An exposed β-strand edge is an awkward thing to bind. Its backbone amides and carbonyls need partners in the right register, and the side chains around it mix greasy groups with charges that are costly to take out of water. That was the problem at this site on a Tat pathway signal sequence domain protein from Fulvimarina, and the binder was a nanobody. All structures and outcomes here were computed, and none was checked by experiment.

Target sequence: MPIPTRMRFAAALTMFASLVLSGPSAAQDRNDEPAPRAGGPAFSIELNRAVPTDDGCRLGFVTTNKLGSDLSKAAFEIVLFNPEGLIERLLVLDFGVMAEGRTKVREFNLSGSSCETIDRVLVNDVSACEGEGVTNEVCASALTASSRGDISLGL

Starting nanobody: QVQLVESGGGLVQAGGSLRLACIASGRTSSILAMAWFRQAPGKEREFVAAIAWKSDLTYYGESVKGRFTISRDNAKNTVYLQMNRLKPEDTAVYFCAANTGDSVILDIPSDYNFWGQGTQVTVSS

Predicted starting complex, target first:
Amino acid sequence: MPIPTRMRFAAALTMFASLVLSGPSAAQDRNDEPAPRAGGPAFSIELNRAVPTDDGCRLGFVTTNKLGSDLSKAAFEIVLFNPEGLIERLLVLDFGVMAEGRTKVREFNLSGSSCETIDRVLVNDVSACEGEGVTNEVCASALTASSRGDISLGL
Amino acid sequence: QVQLVESGGGLVQAGGSLRLACIASGRTSSILAMAWFRQAPGKEREFVAAIAWKSDLTYYGESVKGRFTISRDNAKNTVYLQMNRLKPEDTAVYFCAANTGDSVILDIPSDYNFWGQGTQVTVSS
Repeated sequence: MPIPTRMRFAAALTMFASLVLSGPSAAQDRNDEPAPRAGGPAFSIELNRAVPTDDGCRLGFVTTNKLGSDLSKAAFEIVLFNPEGLIERLLVLDFGVMAEGRTKVREFNLSGSSCETIDRVLVNDVSACEGEGVTNEVCASALTASSRGDISLGL
Repeated sequence: QVQLVESGGGLVQAGGSLRLACIASGRTSSILAMAWFRQAPGKEREFVAAIAWKSDLTYYGESVKGRFTISRDNAKNTVYLQMNRLKPEDTAVYFCAANTGDSVILDIPSDYNFWGQGTQVTVSS
């Protein structure tokens, strides 16, 4: 009933062609930098923990500045989403000074916003990013975000 | 220390417009955000609008969204509130507030640590 000949032809030839075409990442090595530079400027924020407090929630962040310059100020526009996916709060967090090459821990107490009302944290934009040769656009382009807990942190 | 002085209040007919100004002085480089709150007699202080000091982030209370616009001129250390299509229920004392900390929930009055003396806005029918 089934035609085994078709399965033999299609599977073998298609797999070889797909693998050969997928293999040459070398096509990206021709004109510009080969792969994106893994060691290029990096700027990361990790939401490490959220701890209930008597009147709200304490958010702990781990940050790393590898932009190539000290930052005299790094501040971000933050949106908190509740478990229903609705905007719960808008805030600004100022991480302050971030020395080049340093990892830093920063905690913020959010009065009036219990941890269970926070499902997702969005870095909506860069409010300020100040350093030699640094603009808000530079920081925004280099920024990555992650989370270790149930509350997500994204861009 | 930051000092805030409001101006531009007054009497206006319903449907009219007013522009409030708040001039900040002192250590204004430490400001993270500024906001307008209002308080009608016998009412709780109500959030009106907020603006981040170094970005374009603005946030509005539901009762004023679409009618009021907050803006700033950092060269003059001034925040403005353009109030259009005013209603009698907009009658209140309007306060300018500033946060100089490291975090601010934009619509929470207790997150602002400097306050002006307020300016009266009266909207007649």

Numbering runs sequentially along each chain and follows no antibody scheme. In the starting model, CDR3 lay along a target strand, with binder Asp102, Val104 and Leu106 making backbone hydrogen bonds to target Asp94, Val92 and Leu90, respectively. Binder Asp102 and Asp107 formed salt bridges with target Arg106 and Arg89, while CDR1 and CDR2 covered the adjoining surface. Every swap was made in the nanobody and compared with the template, meaning the best design so far, which at first was the starting sequence.

The first trial, Ser55Leu, gave a variant predicted to bind more weakly than the template. In CDR2, Ser55 had donated a hydrogen bond to target Glu77 and rested against target Ser127. Leucine kept no steady contact, and the nanobody took up a different pose. Presumably a larger side chain without a hydroxyl suited this polar spot poorly.

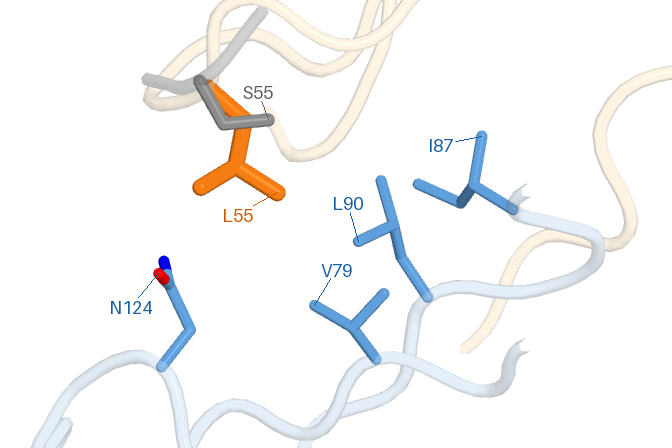
Ser55Leu near target Val79, Ile87, Leu90 and Asn124, with the old binder overlaid on the new pose, the old side chain gray, the new one orange and target residues blue. Each close-up shows one of several predicted models, with close polar atoms joined by dashes; the text follows the consensus of the predictions, so the two can differ.

The outcome of Leu32Met was a large loss in predicted binding. This CDR1 leucine had leaned on target Val92 and Asp94, and with methionine the complex could no longer be modelled reliably. Both residues are hydrophobic, so leucine's compact, branched shape may have mattered.

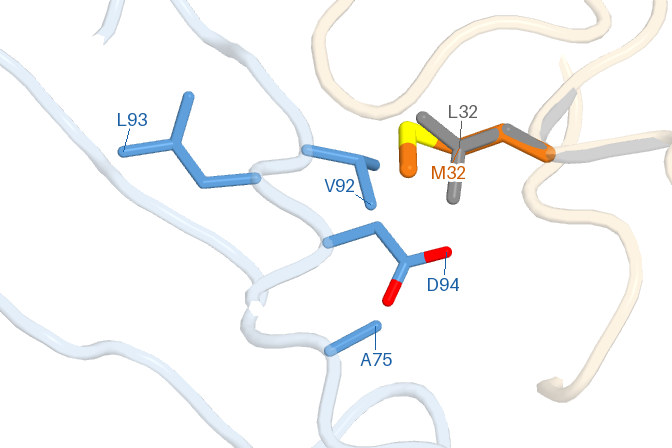
Leu32Met overlaid on the template's pose, near target Val92, Leu93 and Asp94.

After Val104Leu, predicted binding was reduced. Val104 had both touched target Val92 and paired with its backbone, whereas Leu104 did these things with target Leu90, as though CDR3 had slipped along the strand. In the shifted pose, binder Ser55 picked up target Asp125, but binder Leu32 lost target Asp94 and binder Lys54 lost target Ala128 and its salt bridge to Glu130. A single added carbon had consequences across the interface.

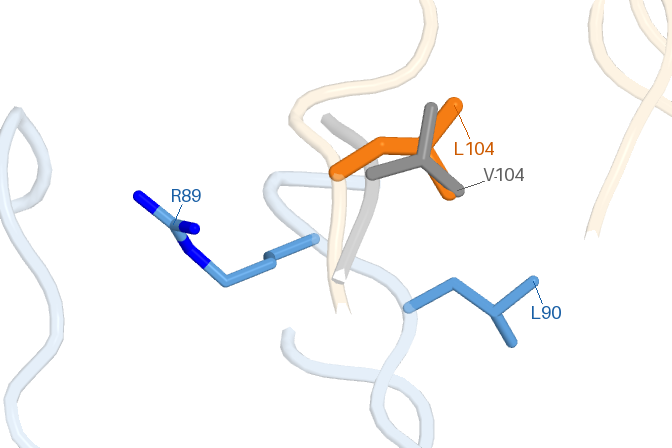
Val104Leu beside target Arg89 and Leu90, with the old binder overlaid on the new pose.

Val104Ile lowered predicted binding sharply, and no dependable pose emerged to replace the arrangement at target Val92. Isoleucine keeps valine's strand-friendly β-branch, so branching alone was not enough. Together with the leucine result, this suggested there was little room for anything larger than valine.

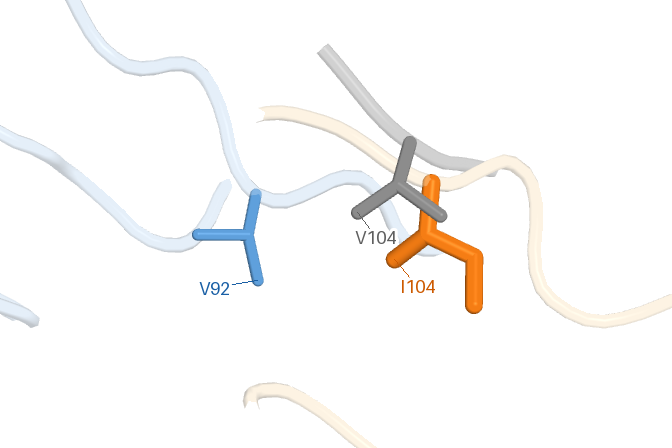
Val104Ile next to target Val92.

Next came Ser55His, and modelled binding was diminished by it. Histidine gave up serine's hydrogen bond to target Glu77 and lay against target Asn124 and Asp125 in a different pose. Being polar was evidently insufficient, perhaps because the ring could not put a donor where the small hydroxyl had been.

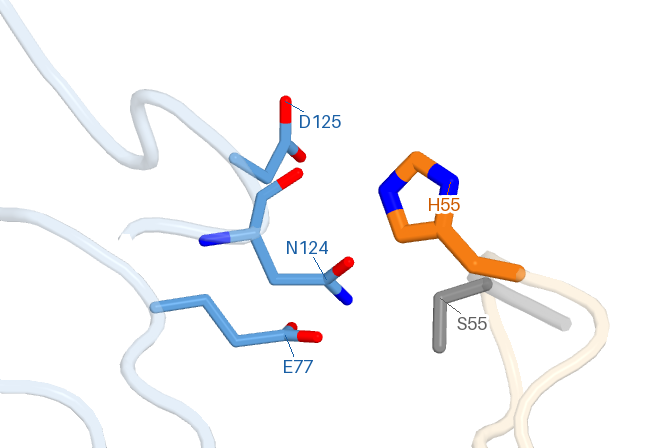
Ser55His with target Glu77, Asn124 and Asp125, the old binder overlaid on the new pose.

The Leu106Val variant was expected to bind far more weakly than the template. Leu106 had met target Leu90 through both backbone and side chain, and the valine version gave no trustworthy complex. Valine can make the same backbone bond, so the likelier cause was a side chain that no longer matched that hydrophobic surface.

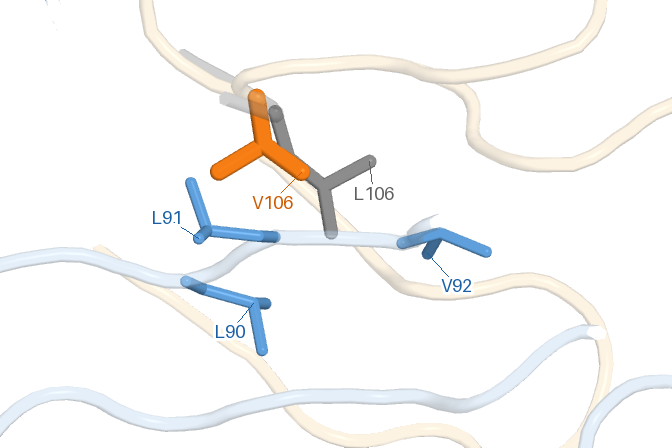
Ser103 aside, the CDR3 swap Leu106Val is shown beside target Leu90, Leu91 and Val92.

For Ser103Pro, the computed outcome was a large loss. Ser103 had only grazed target Val92, Leu93, Phe108 and Asn109, yet proline left the docking unresolved. The position lay between two strand-pairing residues, where proline's ring and missing amide hydrogen could plausibly distort the backbone.

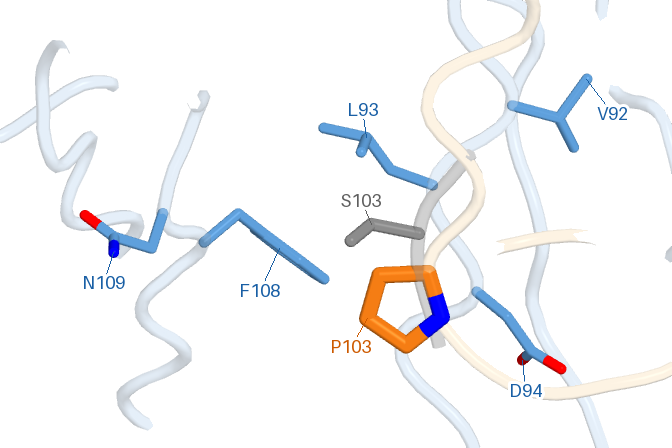
Ser103Pro among target Val92, Leu93, Asp94, Phe108 and Asn109.

Predicted binding after Ser55Val was greatly reduced, with no reliable placement on the target. Valine is nearer serine's size than leucine is, but it adds a branch and offers no hydrogen bond to target Glu77. Either difference could have contributed.

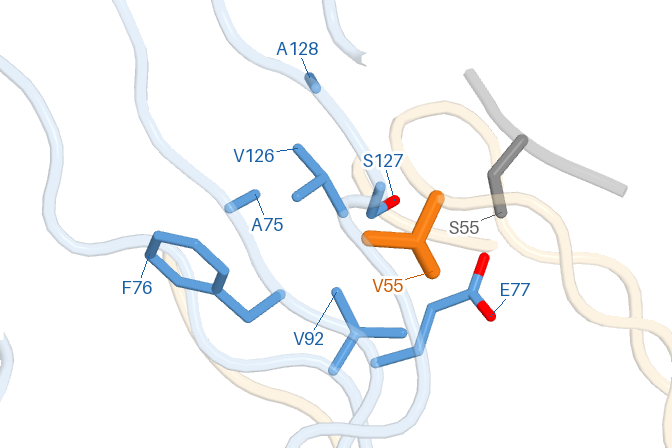
Ser55Val overlaid on the template's pose, near target Glu77, Val92, Ser127 and Ala128.

Lys54Leu lowered modelled binding steeply. This CDR2 lysine had touched target Lys73 and Ala128 and formed a salt bridge with target Glu130, and the leucine variant had no convincing pose. A purely hydrocarbon side chain probably had too little to offer such polar surroundings.

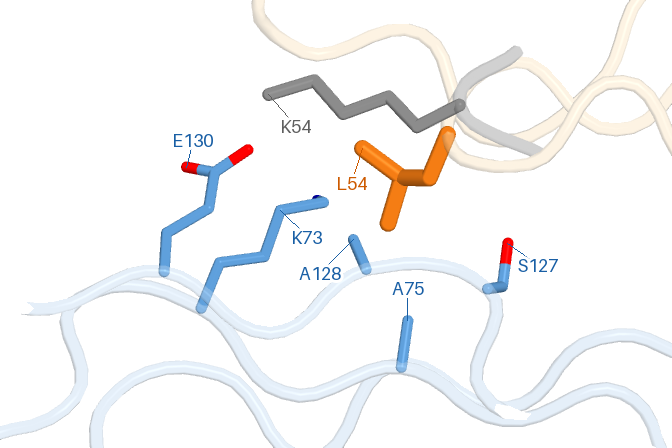
Lys54Leu overlaid on the template's pose, near target Lys73, Ser127, Ala128 and Glu130.

Ser55Pro was examined, and predicted binding was much diminished. Proline removed the hydroxyl that had engaged target Glu77 and also constrained the loop, and the resulting pose was too uncertain to interpret. Like the other replacements here, it seemed unable to match serine's combination of small size and hydrogen bonding.

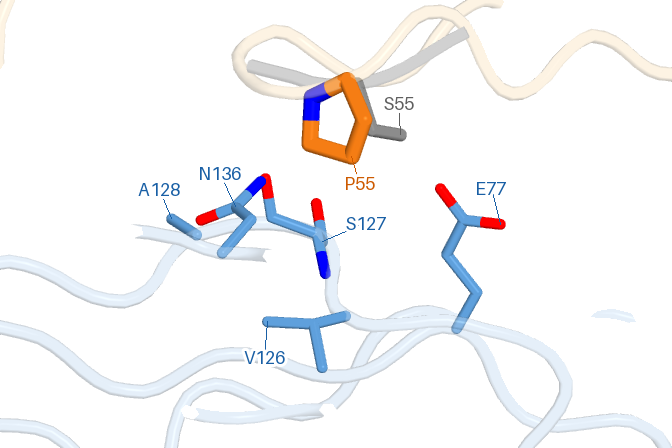
Ser55Pro overlaid on the template's pose, near target Glu77, Val126, Ser127 and Ala128.

The Leu32Phe variant was predicted to be a much weaker binder than the template. Where leucine had fitted against target Val92 and Asp94, the aromatic ring yielded no credible complex. As with methionine, the result pointed to a need for a particular shape beyond simple hydrophobicity.

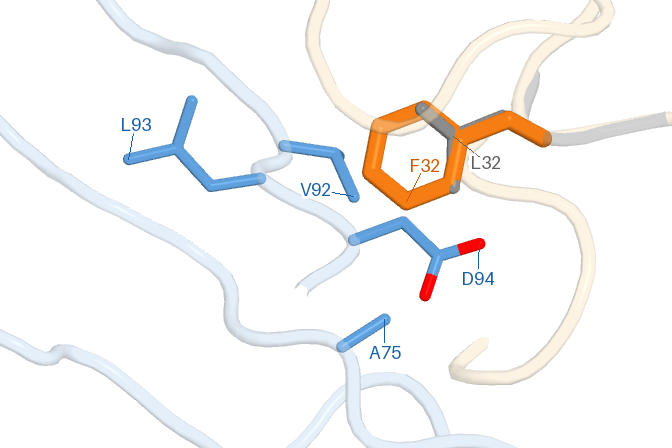
Leu32Phe overlaid on the template's pose, near target Ala75, Val92 and Asp94.

The outcome of Ile108Leu was a predicted improvement. In CDR3, binder Ile108 had lain against target Arg89, while leucine reached Ser111 on a target strand instead. Moving the branch one carbon outward may have eased the local fit, although that exchange of contacts did not clearly explain the gain. This variant became the template.

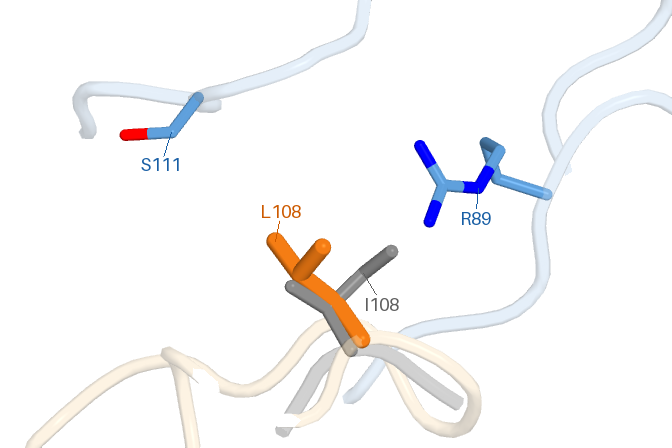
Ile108Leu with target Arg89 and Ser111.

Predicted binding after Leu57Phe was greatly improved. In CDR2, Leu57 had touched only target Glu77. Phenylalanine kept that contact and spread onto target Val79, Leu90, Val92 and Asn124. The broad, flat ring probably covered a hydrophobic patch that leucine had left open, right beside the strand held by CDR3. The template now carried Leu57Phe+Ile108Leu.

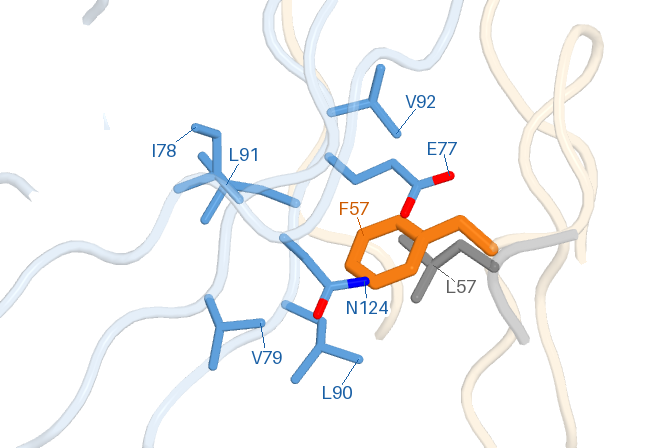
Leu57Phe with target Glu77, Val79, Leu90, Val92 and Asn124.

Ser103Val kept predicted binding about steady. Serine's glancing contacts gave way to a firmer one with target Leu93, to no net benefit, and the swap was not kept. That valine was tolerated supported the idea that proline's trouble at this position had been the backbone.

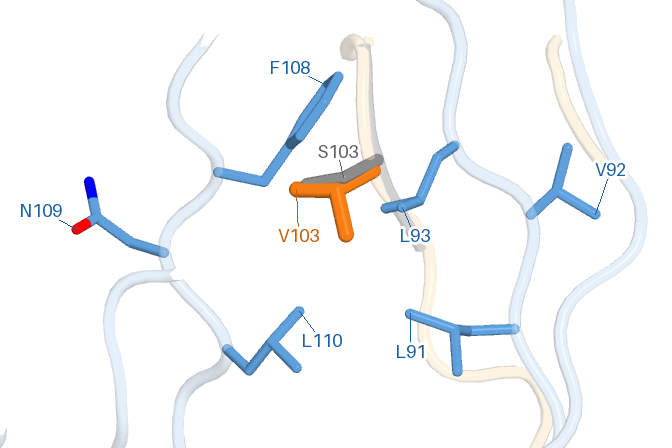
Ser103Val near target Val92, Leu93, Phe108 and Asn109.

Leu108Tyr was tried, and modelled binding was essentially unaffected. Tyrosine retained leucine's contact with target Ser111 and extended to target Gly112. There was apparently room for a ring but little for it to gain against such small residues, so leucine stayed.

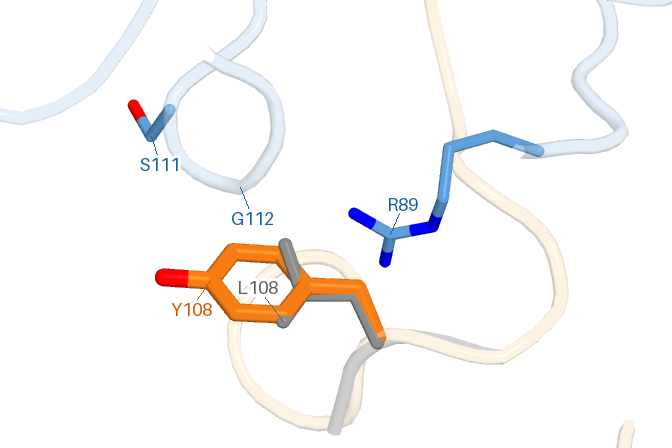
Leu108Tyr with target Arg89, Ser111 and Gly112.

The Leu106Tyr variant was expected to bind far more weakly than the template. Leucine's close pairing with target Leu90 gave way to a complex that could not be placed with any certainty. Since both the smaller valine and the larger tyrosine had fared badly, this position appeared to need a close match in size and shape.

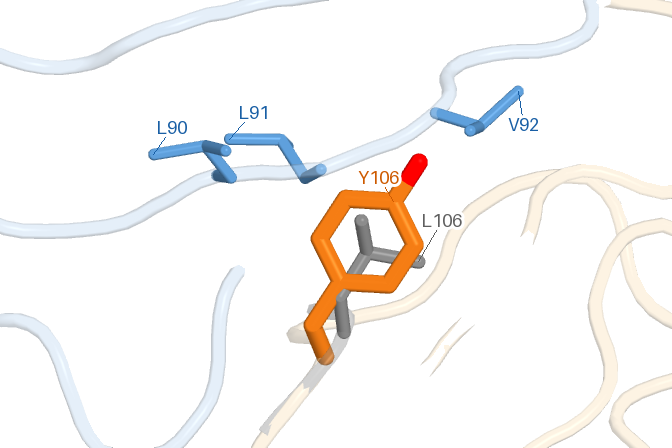
Leu106Tyr overlaid on the template's pose, beside target Leu90, Leu91 and Val92.

For Lys54Thr, the computed outcome was no real change. Threonine lost the salt bridge to target Glu130, stayed against target Ala128, and hydrogen-bonded to both the side chain and backbone of target Ser127. Those bonds probably made up for the lost charge pair, something leucine could not have done on the earlier template. Lysine was retained.

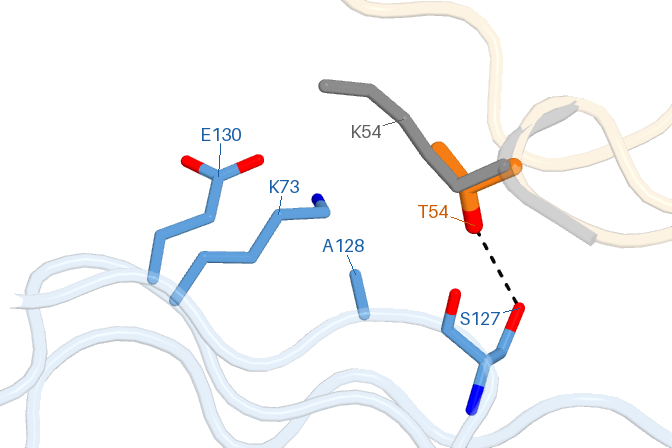
Lys54Thr with target Lys73, Ser127, Ala128 and Glu130.

Predicted binding after Leu108Val was about unchanged, and the template stood. Valine let go of target Ser111 and only brushed target Arg89. The Ser111 contact therefore seemed dispensable, and the contacts left unexplained why leucine had done better than isoleucine.

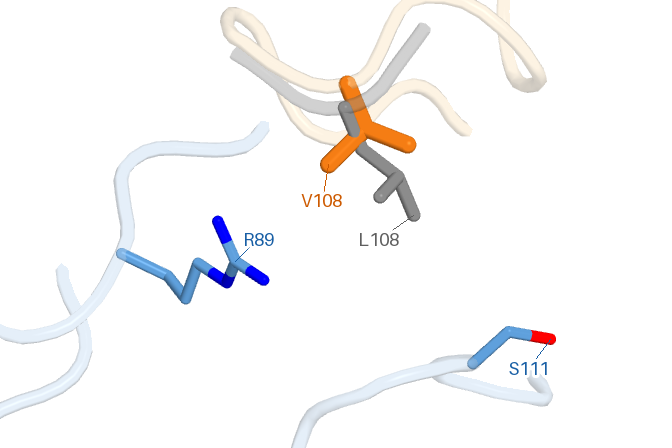
Leu108Val with target Arg89 and Ser111.

The best design overall was Leu57Phe+Ile108Leu, which had a confidently modelled interface and was predicted to bind far better than the starting nanobody.

Final nanobody: QVQLVESGGGLVQAGGSLRLACIASGRTSSILAMAWFRQAPGKEREFVAAIAWKSDFTYYGESVKGRFTISRDNAKNTVYLQMNRLKPEDTAVYFCAANTGDSVILDLPSDYNFWGQGTQVTVSS

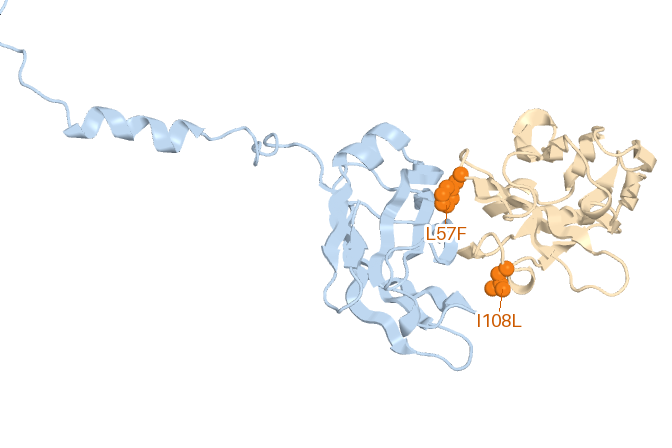
The whole final complex, with the target pale blue, the binder pale orange and the side chains changed by Leu57Phe+Ile108Leu as orange spheres.

Taken together, the predictions favored a CDR3 paired in register with target Leu90, Val92 and Asp94, with valine at binder position 104 and leucine at 106. Leucine was also preferred at binder position 32, against target Val92 and Asp94. Binder Asp102 and Asp107 kept their salt bridges to target Arg106 and Arg89, binder Ile105 lay against target Arg89 and Leu110, and binder Tyr59 against target Leu90, but none of these was varied, so their individual worth remained untested.

In CDR2, the predictions favored an aromatic ring at position 57, where phenylalanine covered target Val79, Leu90 and Val92 and gave the largest gain. Beside it they favored polar side chains: a small serine at 55, hydrogen-bonded to target Glu77 and Ser127, and either lysine at 54 to reach target Glu130 or threonine to reach target Ser127. In CDR3, position 103 accepted serine or valine, and position 108 did about equally well with leucine, tyrosine or valine. The models argued against proline within the paired strand, against bulk or a lost hydroxyl at 55, against a purely hydrophobic residue at 54, and against even conservative-looking changes of shape at 32, 104 and 106.